Student: A proline on an exposed strand stands out in this site, with acidic residues nearby. The target is an RNA 2',3'-cyclic phosphodiesterase from Alphaproteobacteria: MYRLFAALPVPPEISAPLRKLQKDLPGASWRPEENFHVTLCFYGELSDTQARDLDELLGEIEADAFDLRVEGMGWFGRREPSAVWARIGESDELRALASQCERAARRLGIPLEKHPFTPHITLAYLHGTPLDTVRDWTEAHQAHRSAPFRASLFHLYASIPRRSGGPSRYDPMADYPLRDLRAGFD

The starting design is a 66-residue minibinder: MEFRLVLSYGPYRFFLSPEGRVKIYNVDQDMEREGEEVERFLRRLARYVEDPEVKRKIAALIEILR

Computed backbone of the complex, before any changes:
Amino acid sequence: MYRLFAALPVPPEISAPLRKLQKDLPGASWRPEENFHVTLCFYGELSDTQARDLDELLGEIEADAFDLRVEGMGWFGRREPSAVWARIGESDELRALASQCERAARRLGIPLEKHPFTPHITLAYLHGTPLDTVRDWTEAHQAHRSAPFRASLFHLYASIPRRSGGPSRYDPMADYPLRDLRAGFD
Amino acid sequence: MEFRLVLSYGPYRFFLSPEGRVKIYNVDQDMEREGEEVERFLRRLARYVEDPEVKRKIAALIEILR
Repeated sequence: MYRLFAALPVPPEISAPLRKLQKDLPGASWRPEENFHVTLCFYGELSDTQARDLDELLGEIEADAFDLRVEGMGWFGRREPSAVWARIGESDELRALASQCERAARRLGIPLEKHPFTPHITLAYLHGTPLDTVRDWTEAHQAHRSAPFRASLFHLYASIPRRSGGPSRYDPMADYPLRDLRAGFD
Repeated sequence: MEFRLVLSYGPYRFFLSPEGRVKIYNVDQDMEREGEEVERFLRRLARYVEDPEVKRKIAALIEILR
């Protein structure tokens, strides 16, 4: 059985500047650049049958391609910070796509955790980092902005733990195109 | 065995080798794929394609992969 999630990949022109910010935060377990993604939906551990059914439903999603931007930084965990991340700017298209990915889970009876829609790219998990230190780091980088980048497909990933510990490996299991209205002008 | 570009459509570039392997590349997201998953992707992509010439080229690539 695999731990599966749907996500958008982060292209190098966006991820490389973010990698350069991954320093000067005590207790940070920095995520490797190759693991950067914008999560659409986390499905958890699924059977082979559930994974095949999910792939079929995700493949039926129809949505237009859209642009995203990185706009500042944030953290999760309130008084006990657990993660620091780059913020993805507001996008109705991203919210709609994430909702469609969640609907696929509901149709299969896969339980989903409820939380506010907060699209982001995780930069670190935090271990014992004081709240004031996290606030200072995020404020120092709050002006970070990226050029727009295009979401023209999304993936279903399997998260594979490493035997030696350290960050999991993400294996793409399937790819799903979005409608790119620019394609008609080639 | 050398891949050659056989179709450009939107962000996608499709390559074919002399032995019939098909590879795709998406320039927006720096994604490259080869193998059996490419057939499923092509079928999904074809649903968005209106240009008859592009439809025929995608159908030909799908037949190579079957």

Tutor: Every structure and every change in binding here is computed, not measured. Substitutions are always in the binder, and each is compared with the best design so far.

Student: The first round changes proline 11 to aspartate, in a loop resting on target Asp180. Is that expected to enhance or reduce affinity?

Tutor: To reduce it greatly. No reliable complex emerges, perhaps because two acids would meet.

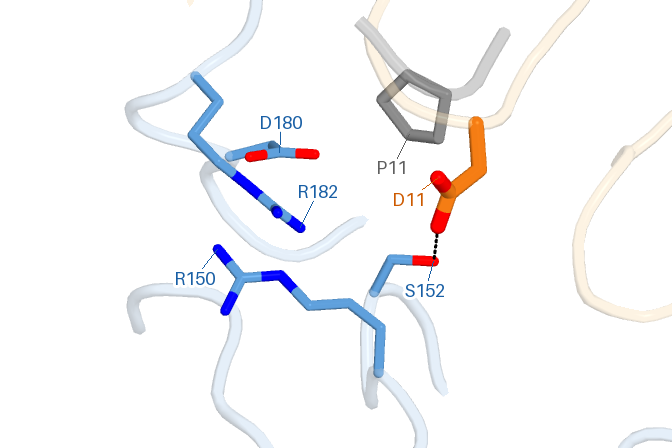
Proline 11 to aspartate near Asp180 and Arg182, with the old side chain gray, the new one orange and target residues blue. These views use one predicted model apiece and draw its polar contacts as dashes; the text counts only contacts that most of the models share.

Student: Helix residue Glu37 touches target Met173, close to Asp175. Does glutamate 37 to arginine at least match the best design so far?

Tutor: It is predicted to surpass it, and is kept. Arg37 touches target Pro172 and Met173 and forms a salt bridge with Asp175, so repulsion probably gives way to attraction.

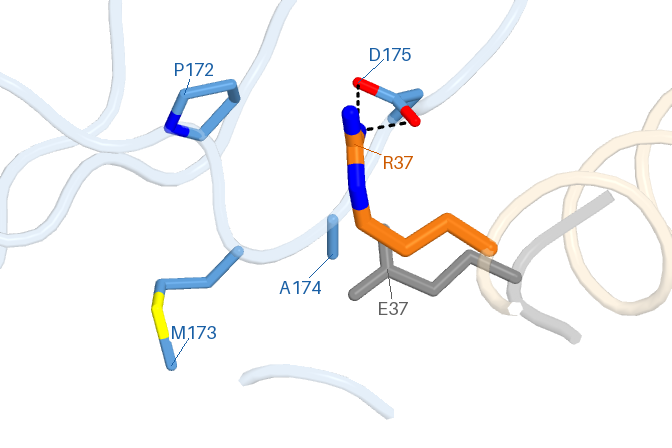
Glutamate 37 to arginine beside target Pro172, Met173 and Asp175.

Student: Consider proline 11 to aspartate on this new background, again starting from a contact with target Asp180. Does it raise, lower or preserve binding?

Tutor: It lowers predicted binding. This time the model places Asp11 near Asp180, supporting the idea of repulsion, and binder hydrogen bonds to target Ser152 disappear.

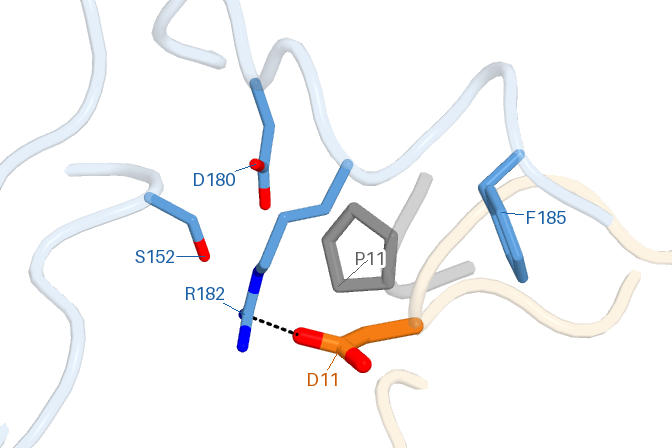
Proline 11 to aspartate near target Ser152, Asp180 and Arg182.

Student: Loop residue Gln29 touches target Pro9 and Pro11 and hydrogen-bonds to the Arg150 backbone. Does glutamine 29 to valine weaken or strengthen binding?

Tutor: It strengthens modelled binding and carries forward. Valine gives up the hydrogen bond but keeps both prolines, whose rings likely suit a nonpolar partner. Binder Met31 also reaches target Leu153.

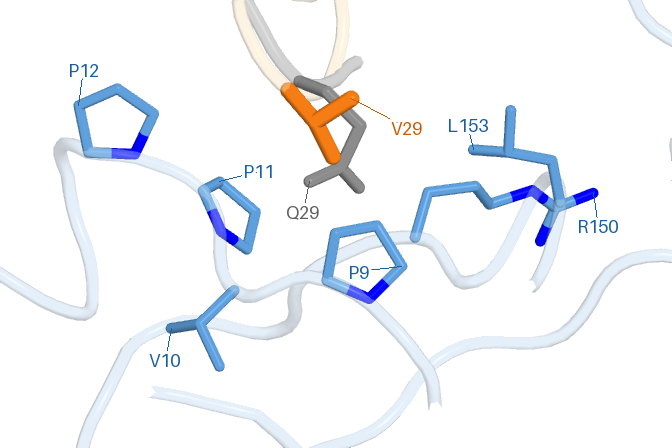
Glutamine 29 to valine beside target Pro9, Pro11 and Arg150.

Student: Neighbouring Asp28 touches target Arg150, hydrogen-bonds to Ser152 and pairs with Arg182, close to Asp180. How does aspartate 28 to asparagine affect the bound state?

Tutor: The predicted complex is greatly stabilised, and we keep the substitution. Asn28 loses those contacts and only grazes target Pro11, Pro12 and Glu13. Shedding a charge near Asp180 may help, but the contacts don't explain so large a gain.

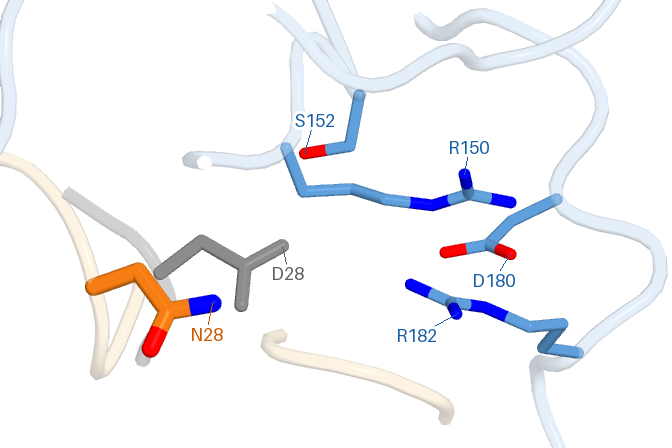
Aspartate 28 to asparagine near target Arg150, Ser152, Asp180 and Arg182.

Student: Gly10, in a loop, just brushes target Ala183 and Asp186. Should glycine 10 to proline enhance or reduce affinity?

Tutor: A large reduction is expected. Proline touches target Gly184, but its ring may forbid a backbone shape that glycine allows.

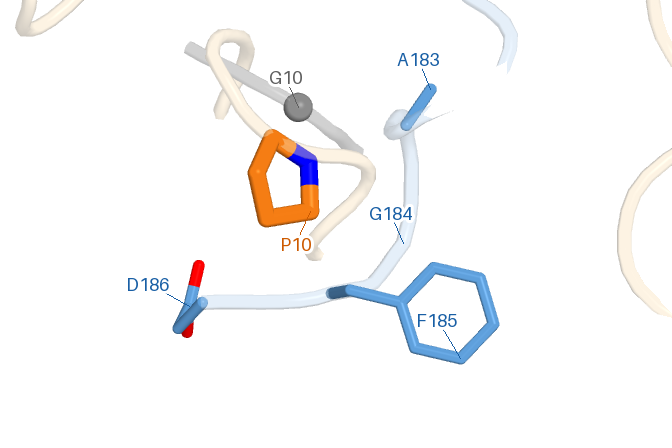
Glycine 10 to proline near target Ala183, Gly184 and Asp186.

Student: On the helix, Arg44 pairs with target Asp55, hydrogen-bonds to the Asp55 and Asp175 backbones, and lies against Gly59, Tyr176 and Pro177. Does arginine 44 to lysine clear the bar?

Tutor: It falls far short in the prediction, with no dependable binding arrangement. Lysine keeps the charge, so arginine's flat, branched tip, which donates hydrogen bonds in several directions, is probably what matters.

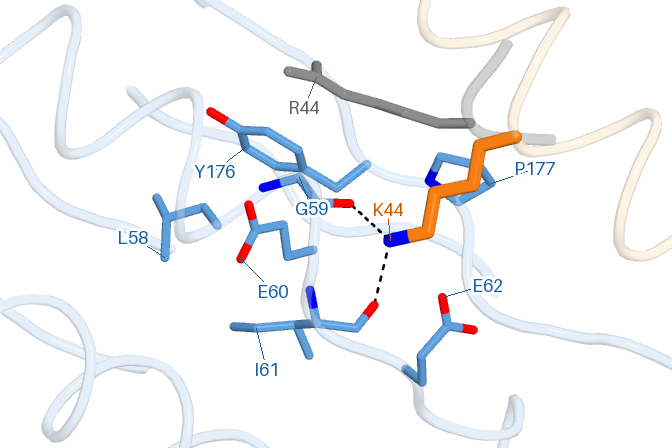
Arginine 44 to lysine near target Gly59, Tyr176 and Pro177.

Student: Consider tyrosine 9 to valine, on the first strand, where the ring meets target Ala183. Is binding raised, lowered or preserved?

Tutor: Lowered, in the model. Valine touches target Phe185 instead, and may be too short to replace the ring's packing.

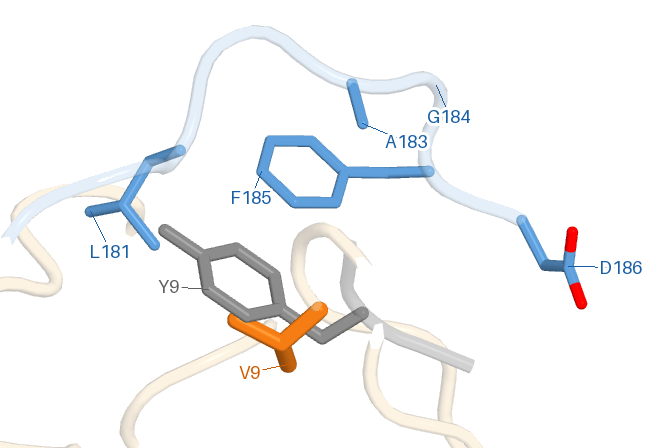
Tyrosine 9 to valine near target Ala183 and Phe185.

Student: Arg37 now bonds to the target's Pro172 backbone, touches Met173 and pairs with Asp175. Does arginine 37 to leucine weaken or strengthen binding?

Tutor: Neither; predicted binding is about steady, and arginine stays. Leucine keeps only Met173, while binder Arg33 and Arg40 gain hydrogen bonds. The earlier improvement may therefore owe more to removing glutamate than to adding a salt bridge.

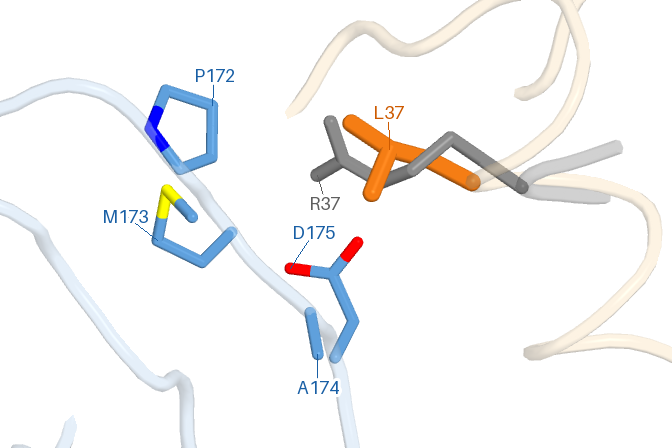
Arginine 37 to leucine beside target Pro172, Met173 and Asp175.

Student: Phe41, on the helix, sits against target Leu153, Asp175 and Pro177. What does phenylalanine 41 to tyrosine do to the bound state?

Tutor: It is predicted to destabilise it severely. Tyrosine meets the same residues, but the binder shifts and its Val29 leaves the target prolines. There may be no room for the hydroxyl.

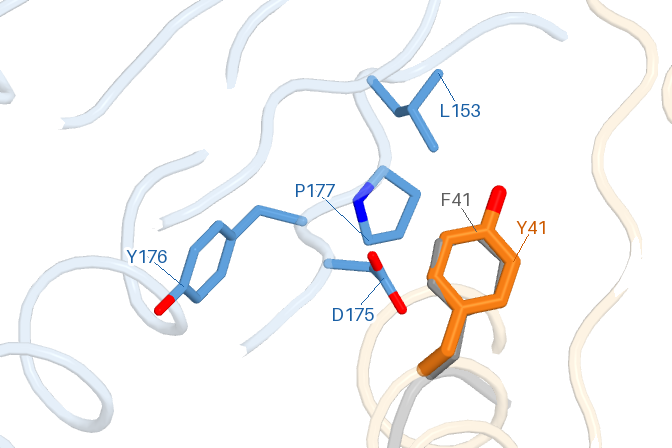
Phenylalanine 41 to tyrosine against target Leu153, Asp175 and Pro177.

Student: Strand residue Tyr12 only grazes target Ser152, Leu153 and Pro177. Is tyrosine 12 to serine expected to enhance or reduce affinity?

Tutor: Expected to reduce it sharply. Serine has no lasting target contact, and the binder moves, losing its Val29 and Met31 packing. The ring may brace the interface from behind.

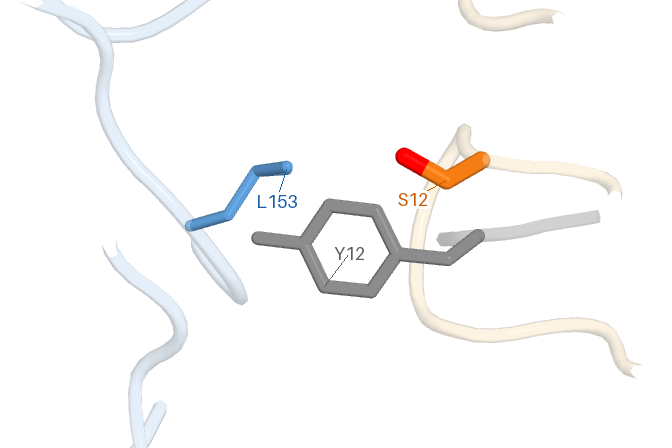
Tyrosine 12 to serine near target Leu153, with the old binder overlaid on the new pose.

Student: Helix residue Tyr48 hydrogen-bonds to the target's Ile61 backbone and lies on Glu62, Pro177, Leu178 and Arg179. Is tyrosine 48 to phenylalanine at least as good?

Tutor: It roughly matches in the prediction, though tyrosine stays. Phenylalanine keeps the packing without the hydrogen bond, so the hydroxyl seems dispensable.

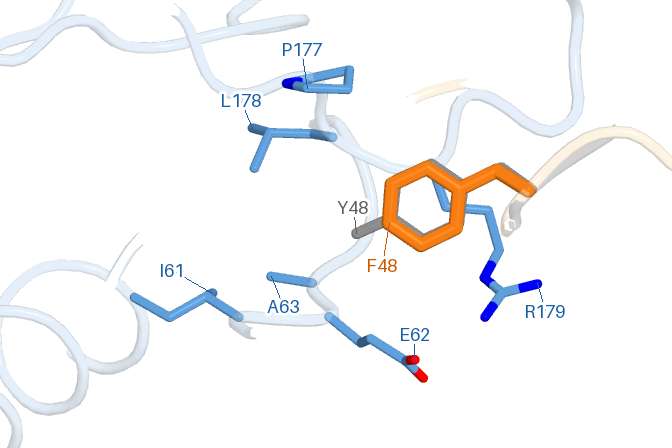
Tyrosine 48 to phenylalanine among target Ile61, Glu62, Pro177 and Arg179.

Student: Consider tyrosine 48 to aspartate, starting from those same contacts. Does it raise, lower or preserve binding?

Tutor: It lowers predicted binding drastically, leaving no credible complex. Losing the ring and putting an acid near target Glu62 probably both hurt.

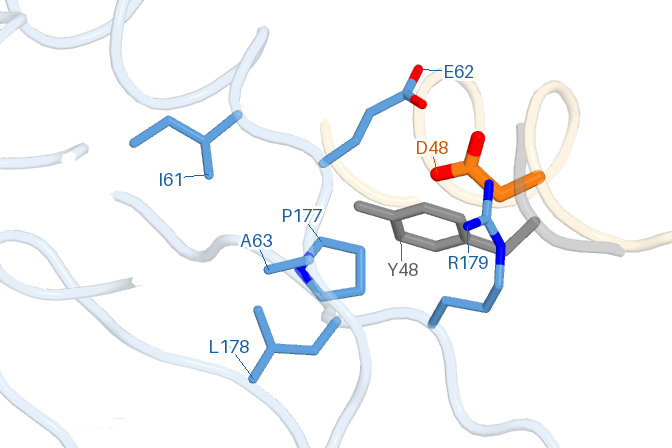
Tyrosine 48 to aspartate, overlaid on the earlier pose near target Glu62, Pro177 and Arg179.

Student: Back at Phe41, on target Leu153, Asp175 and Pro177, does phenylalanine 41 to tryptophan weaken or strengthen binding?

Tutor: It greatly weakens modelled binding. Tryptophan keeps those partners, but binder Tyr48 stops packing on target Pro177, and Met31 leaves Asp175. As with tyrosine, extra bulk probably crowds a snug site.

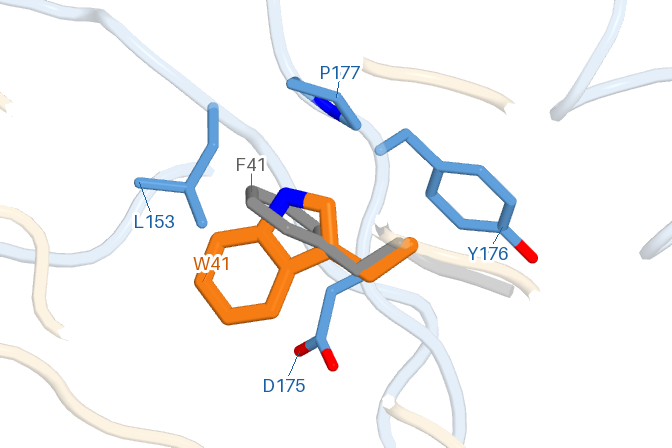
Phenylalanine 41 to tryptophan against target Leu153, Asp175 and Pro177.

Student: Strand residue Arg33 touches target Pro172 and pairs with Asp175. How does arginine 33 to leucine affect the bound state?

Tutor: The computed complex is destabilised. Leucine lies against Asp175 without balancing its charge, which likely explains the loss.

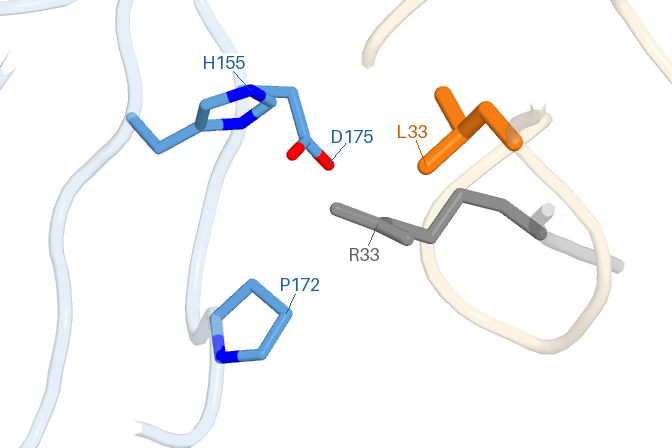
Arginine 33 to leucine near target Pro172 and Asp175.

Student: Val29 rests on target Pro9 and Pro11. Should valine 29 to threonine enhance or reduce affinity?

Tutor: A steep reduction is expected. Threonine keeps only Pro9. It has nearly valine's shape, so polarity is the likely cause, consistent with valine outdoing glutamine.

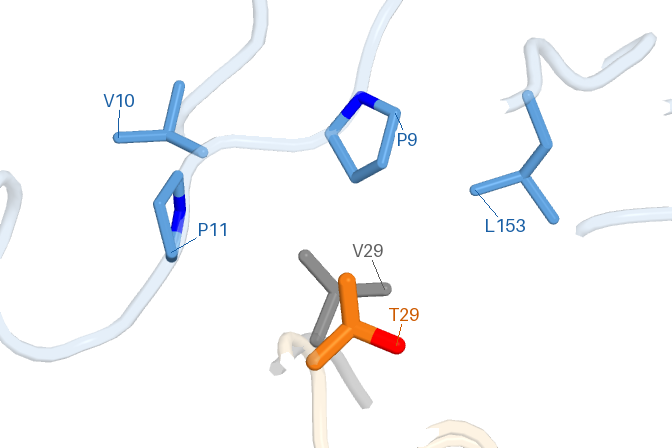
Valine 29 to threonine beside target Pro9 and Pro11.

Student: Returning to Tyr12, which brushes target Ser152, Leu153 and Pro177, does tyrosine 12 to glutamate clear the bar?

Tutor: It is predicted to fall far short. Glutamate skims Ser152 and Leu153, the binder shifts, and its Met31 loses its packing. Together with serine, this suggests a supporting role for the ring.

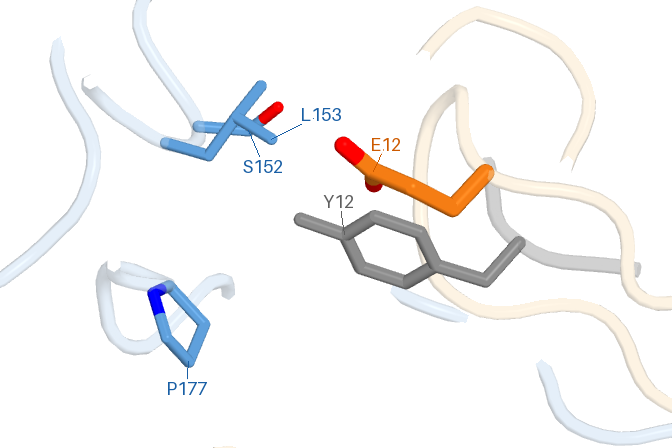
Tyrosine 12 to glutamate near target Ser152, Leu153 and Pro177.

Student: Consider arginine 40 to valine, on the helix, where arginine forms a salt bridge with target Asp55. Is binding raised, lowered or preserved?

Tutor: Lowered, by prediction. Valine makes no consistent target contact, presumably lacking both the reach and the charge.

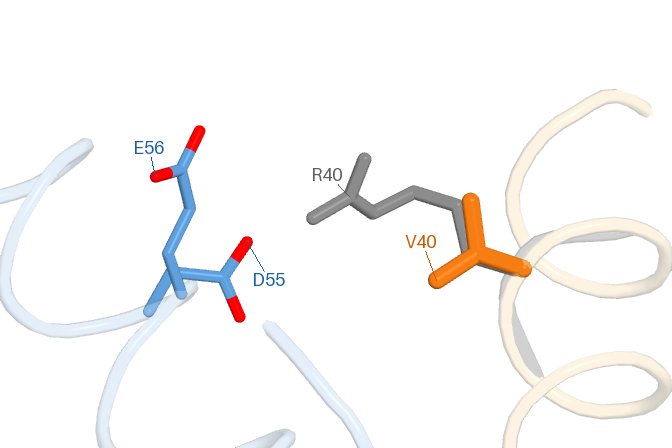
Arginine 40 to valine near target Asp55 and Glu56.

Student: Which design is best overall?

Tutor: The one combining glutamate 37 to arginine, glutamine 29 to valine and aspartate 28 to asparagine. It is predicted to bind far better than the start, with a confidently modelled interface: MEFRLVLSYGPYRFFLSPEGRVKIYNVNVDMEREGERVERFLRRLARYVEDPEVKRKIAALIEILR

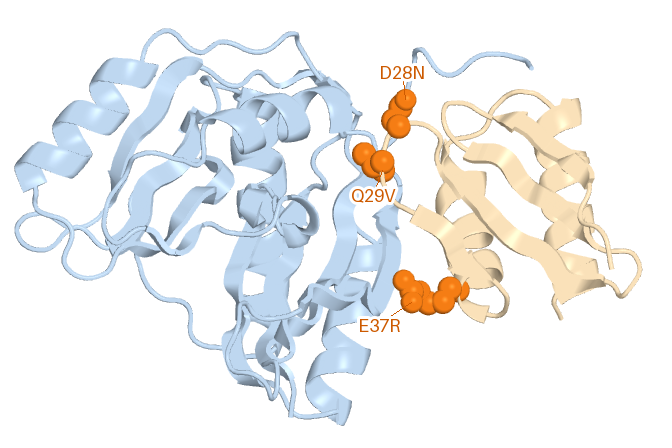
The final complex, with the target pale blue, the binder pale orange and the substituted side chains as orange spheres.

Student: So what does this target want from a binder?

Tutor: The predictions favor aromatic rings around target Pro177: phenylalanine at binder position 41, and tyrosine or phenylalanine at 48. Around target Asp55 and Asp175 they favor arginines at binder positions 33, 40 and especially 44, while 37 accepts arginine or leucine. They also favor nonpolar valine at 29 against the target's Pro9 and Pro11, neutral asparagine at 28, glycine at 10, and tyrosines at 9 and 12.

They argue against acids at binder positions 11, 12, 28, 37 and 48, larger rings at 41, polar side chains at 29, proline at 10, and even lysine in place of Arg44.